The target is an archaeal HAD-IIIA family hydrolase, possibly a single domain of it.

Target sequence: MKKYFPDYSFNTVIDIDEKIFKTKKLLIFDIDNTLFYPETTKIDPKTQVWFKKISKKYKTICISNSKTIKQREASIKKSLNCELFITGLRKPSKELFNKVKKKYKVKSKDIVTIGDFYFTDVLFAKKNNATAILLKPFAPSENIRVSIGRLIDNTIINFLTIFIKG

Starting minibinder sequence: MTRRERLEELYEQFLELFGSAGALYHYVMYGDDDDDDDDDDDEYAGVTFTPEETAELLRRFRRLNADIIDFLFDDDDD

Structures and outcomes here are computed rather than measured, with each substitution's effect inferred from how a model judges the predicted interface.

We begin with a candidate carrying D41Y, D42L and E43L in the binder's acidic loop. It is predicted to weaken binding. Positions 41 and 42 make little contact before or after, but E43 forms a salt bridge with the target's K127, which leucine only grazes. Losing that charge pair is a plausible cost, even though binder D32 gains one with target R145. The starting design remains the parent.

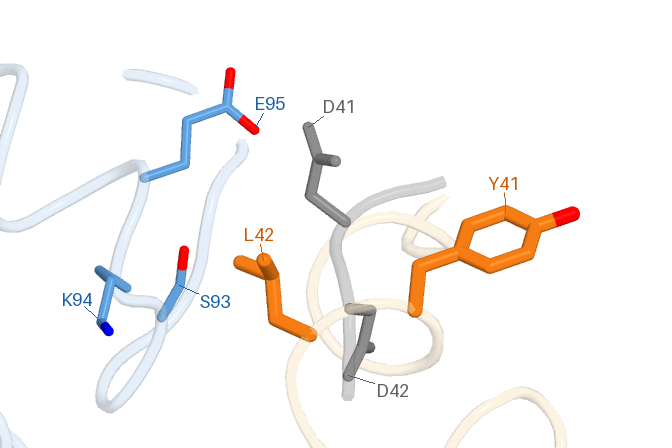
D41Y and D42L near target S93, K94 and E95, with the old binder overlaid on the new pose; old side chains are gray, new ones orange and target residues blue. In every panel, a dashed line is a polar contact in that particular model; the text counts only contacts that most of the models share.

Next is D33Q, in the same loop, and predicted binding is essentially unchanged. Aspartate pairs with the target's K67 and R90, while neutral glutamine only brushes K67. Those salt bridges seem dispensable, perhaps because water competes well for charges on a loop. We keep the parent.

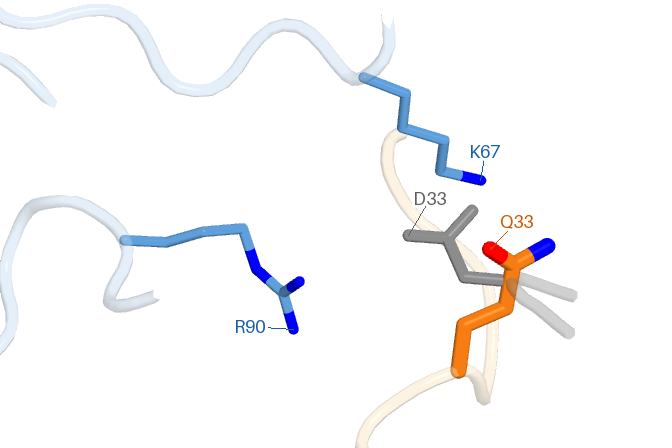
D33Q with target K67 and R90.

Now take F14V and M29Q in the first helix, together with D33E. This candidate is predicted to weaken binding sharply. The smaller valine keeps the target's M1 and F159 but loses I156. Methionine lies against target F117, V146 and G149, whereas polar glutamine gives up that packing and makes only a hydrogen bond to the backbone of R145. Since E33 preserves both salt bridges, the lost hydrophobic contact is the likelier cause.

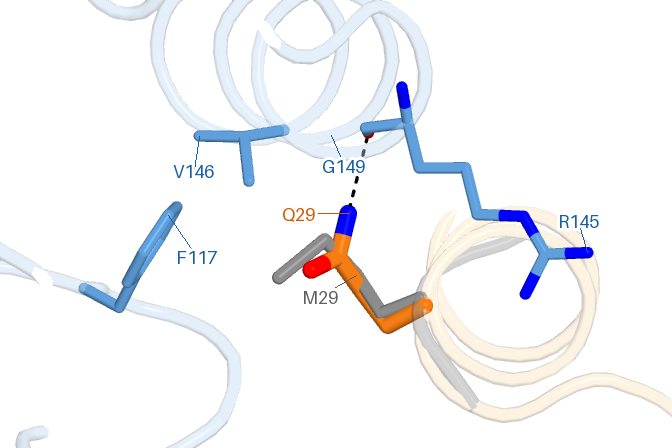
M29Q with target F117, R145, V146 and G149.

Pairing D41E in the loop with N65D in the binder's second helix is predicted to weaken binding. Glutamate at 41 sits close to a like charge, the target's E95. Aspartate at 65 retains the hydrogen bond to target N158 and the contact with T155, but loses L151. Either new carboxylate could be poorly placed.

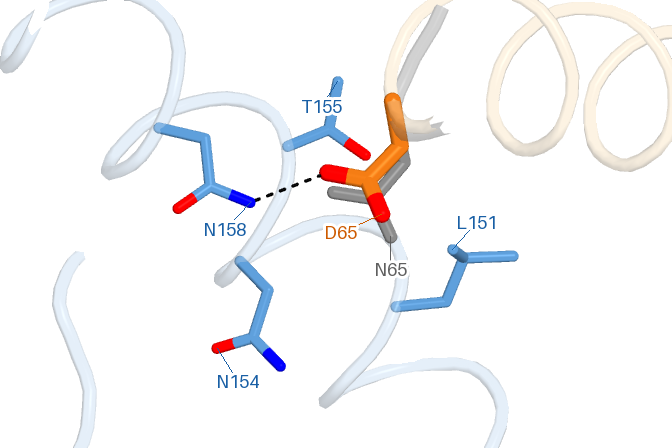
Binder N65D with target L151, N154, T155 and N158.

With F14K, D33K and F61L, binding is predicted to weaken greatly. No reliable pose emerges, so we can reason only from the parent. There, F14 covers the target's M1, I156 and F159, and F61, in the second helix, covers L151, I152 and T155. Lysine brings charge to the first patch, and leucine offers less surface to the second. K33 could also repel target K67 and R90.

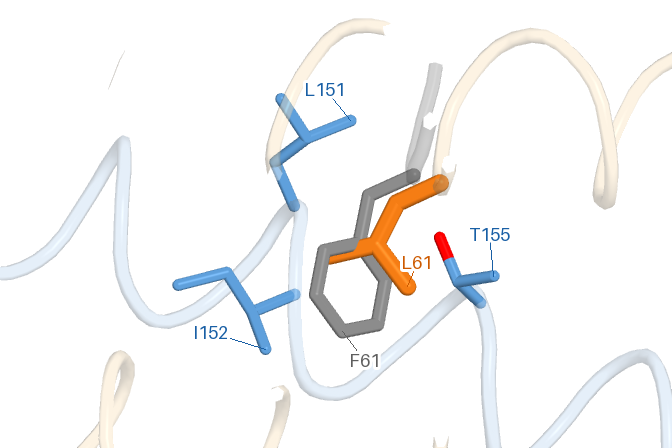
F61L with target L151, I152 and T155.

The next candidate combines Y30F in the first helix with L72M in the second, and is predicted to weaken binding. Phenylalanine still rests against the target's N65 and R90, but lacks the hydroxyl and loses the hydrogen bond to that asparagine. Methionine keeps target I162 while letting go of N158 and T161. Either loss may matter, and new salt bridges from binder D32 and D38 apparently do not compensate.

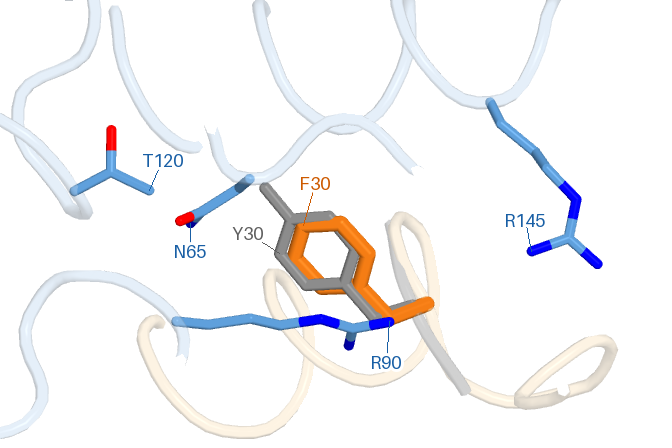
Y30F with target N65, R90, T120 and R145.

Y25F, on its own in the first helix, is predicted to strengthen binding. The ring stays among the target's F117, F119, T120, G149 and D153, though contact with I152 drops away. The tyrosine makes no hydrogen bond to the target, so removing its hydroxyl may spare the cost of burying an unpartnered polar group. This candidate becomes the parent.

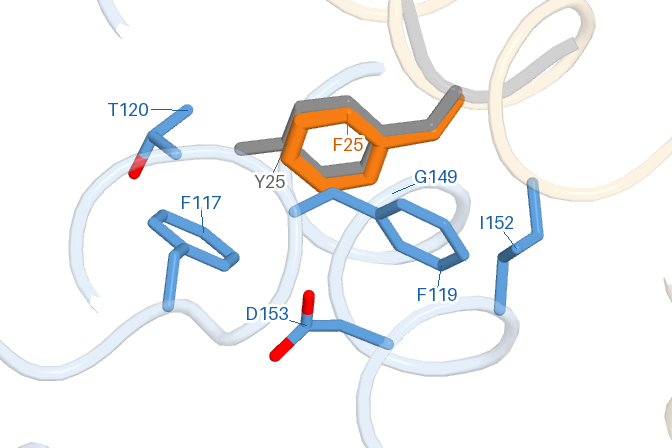
Y25F with target F117, F119, T120, G149, I152 and D153.

One residue along, H26N makes no real difference to predicted binding. Histidine only skims the target's K91, P92, F119 and T120, and asparagine only skims R90. Neither appears to contribute much, and the parent stands.

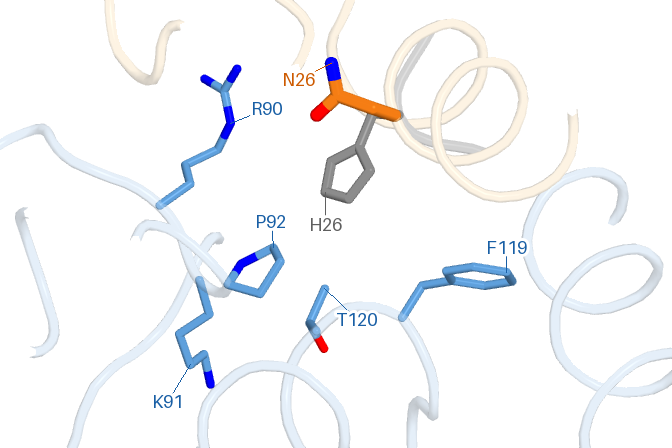
H26N with target R90, K91, P92, F119 and T120.

What about reversing a loop charge with D36K? Predicted binding stays about level. Neither side chain has a lasting contact with the target, which probably explains the indifference. We leave this substitution behind.

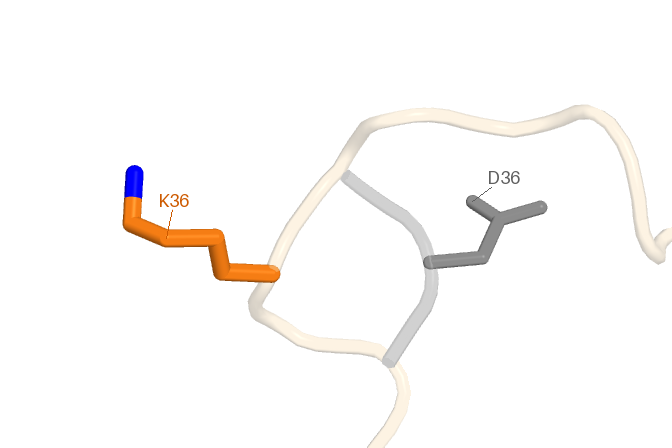
D36K, with the old binder overlaid on the new pose and no target residue near enough to draw.

Y11E and F18E replace two aromatic residues in the first helix with acids, and the pair is predicted to strengthen binding. E11 keeps contact with the target's F159 and adds F163, while position 18 trades target I156 for M1. Glutamate's methylene groups can lie against nonpolar neighbours while its charge stays in water, but the contacts do not clearly explain the gain. Both substitutions pass into the new parent.

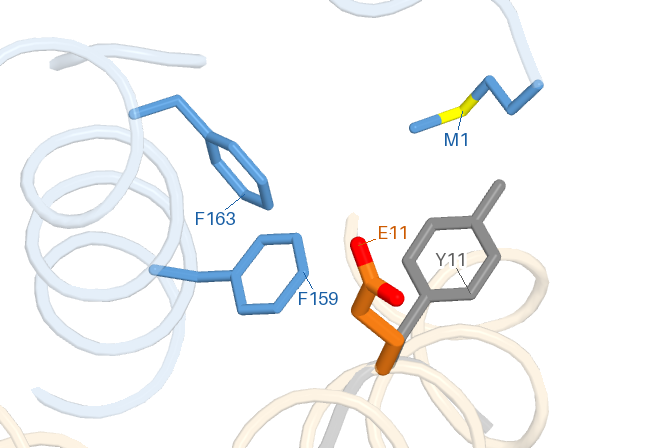
Y11E with target M1, F159 and F163.

For a candidate with Y30W and N65M, the prediction is much weaker binding. Tryptophan keeps the target's N65 and R90, now hydrogen bonding to the asparagine's backbone, and reaches T120. Methionine at binder position 65 loses target L151 and the hydrogen bond to N158, lying against T155 and F159 instead. Contacts also change at binder L7, E11 and E18, suggesting that the bulkier residues disturb the fit well beyond their own sites.

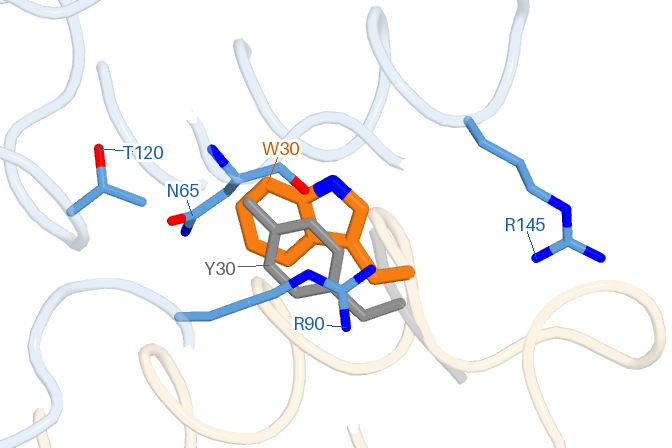
Y30W with target N65, R90, T120 and R145.

Back in the loop, D38I leaves predicted binding about where it is. Aspartate makes only glancing contact with the target's G88, L89 and R90, and isoleucine finds no stable partner. There seems little to lose here, and the parent is unchanged.

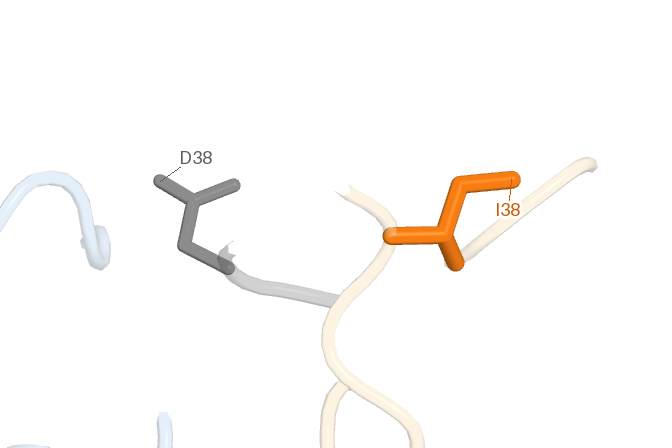
D38I, with the old binder overlaid on the new pose and no target residue within drawing range.

E11L, Y30V and L64A together are predicted to weaken binding. L11 keeps the target's F163 but loses F159. Valine at 30 retains target R90 and makes a backbone hydrogen bond to K67, but no longer reaches N65. In the second helix, position 64 exchanges target T155 for F159. As with phenylalanine and tryptophan, tyrosine's particular contact with target N65 is not reproduced, although position 30 never changes alone in these candidates.

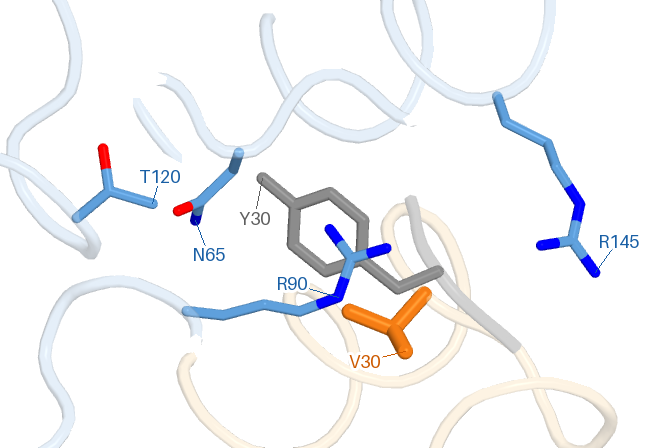
Y30V with target N65, R90, T120 and R145.

Three substitutions in the second helix, L58F, N65S and F71Y, are predicted to weaken binding substantially. The pose shifts. F58 keeps the target's I152 but loses I148, S65 touches F159 and no longer hydrogen bonds to N158, and Y71 comes away from I162. A large ring at 58 may crowd the interface, or the short serine may fail to hold the helix in place.

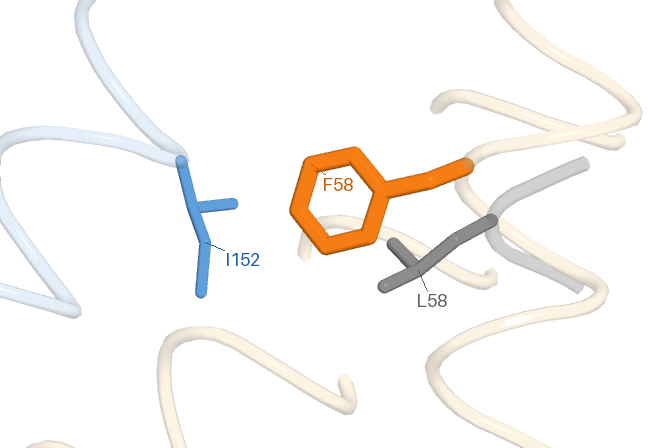
L58F with target I152, the old binder overlaid on the new pose.

Consider A21V in the first helix, with F61Y and I68M in the second. Here binding is predicted to be far weaker, and the pose moves. V21 keeps the target's F119 but loses I156. Y61 leaves target L151 and I152, contacting T155 and I156 and hydrogen bonding to the latter's backbone. M68 retains target F159 but trades N158 and I162 for F163. The new hydrogen bond seems a poor exchange for the original packing, though we cannot assign the shift to one substitution.

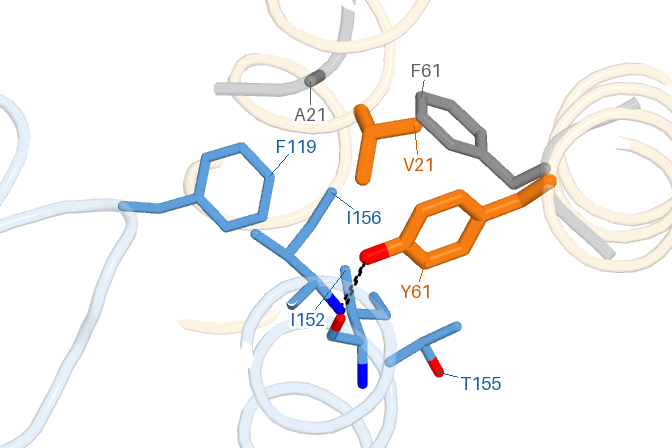
F61Y and A21V with target F119, I152, T155 and I156, the old binder overlaid on the new pose.

Now D38I returns alongside D39I and L58A, a combination predicted to strengthen binding. Position 38 remains marginal. Where D39 has no steady partner, isoleucine lies against the target's L89, and its backbone hydrogen bonds to that of G88. A58 keeps target I148 and releases I152. Elsewhere, binder Y27 gains a backbone hydrogen bond to target R145, and D33 loses its salt bridge to K67. Since D38I alone has little effect, the benefit probably involves the new loop attachment, the smaller residue at 58, or both. All three substitutions enter the parent.

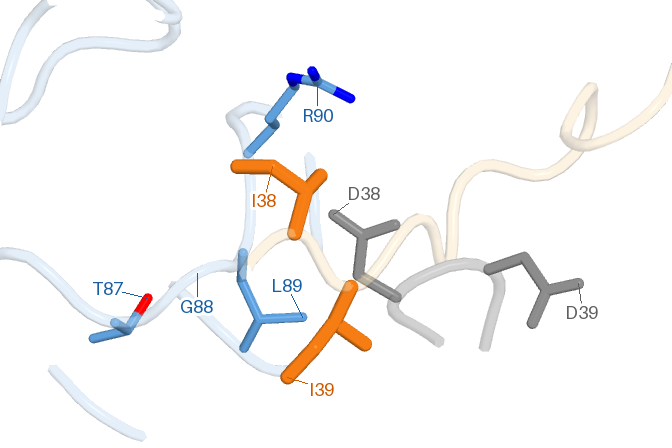
D39I and D38I with target T87, G88, L89 and R90, the old binder overlaid on the new pose.

With R62A and F71Y in the second helix, predicted binding hardly changes. Alanine still touches the target's L151, suggesting that arginine's charged tip adds little. Tyrosine this time keeps the contact with target I162, so its hydroxyl alone is unlikely to explain the earlier loss with L58F and N65S. The parent stays.

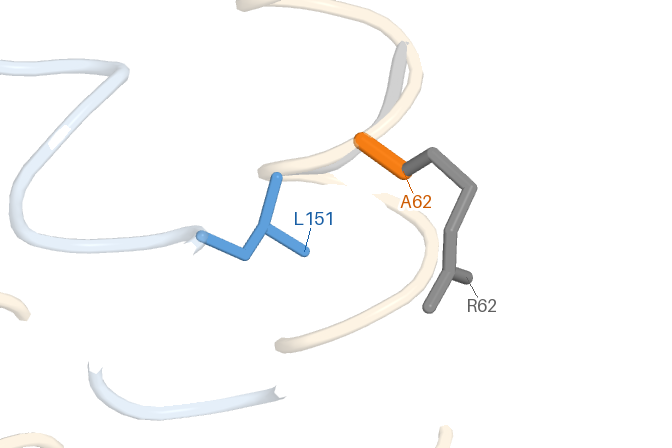
R62A with target L151.

That parent is the best design overall. It carries Y11E, F18E, Y25F, D38I, D39I and L58A, has a confidently modelled interface, and is predicted to bind much more strongly than the start.

Final sequence: MTRRERLEELEEQFLELEGSAGALFHYVMYGDDDDDDIIDDDEYAGVTFTPEETAELARRFRRLNADIIDFLFDDDDD

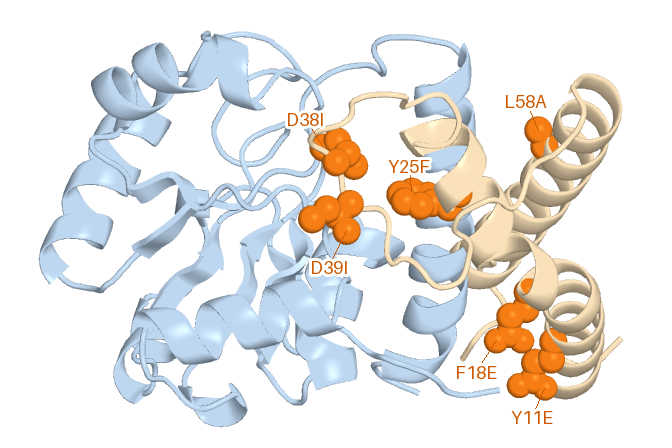
The final complex, with the target pale blue, the binder pale orange and side chains that differ from the start shown as orange spheres.

So what does this target want? The predictions favor two helices covering its largely hydrophobic surface from V146 to F163, along with F117 and F119. The clearest evidence is for phenylalanine over tyrosine at binder position 25. The other preferences come from combined substitutions and are less certain: phenylalanine at 14 and 61 and methionine at 29 for nonpolar packing, with small residues at 21 and 58. Binder L7, L24, V28, L64, I68 and L72 complete that surface, while 11 and 18 accept glutamate.

Among polar contacts, the predictions favor keeping binder Y30 against target N65, binder N65 against target N158, and perhaps binder E43 against target K127. In the loop, they favor isoleucine at 39, beside target L89. Positions 26, 33, 36, 38, 62 and 71 tolerate at least some change.

What they disfavor is shrinking the main hydrophobic side chains or making them polar, adding bulk where the helices already fit, and bringing an acid closer to the target's E95. Extra hydrogen bonds and salt bridges do not appear to make up for disturbing that fit.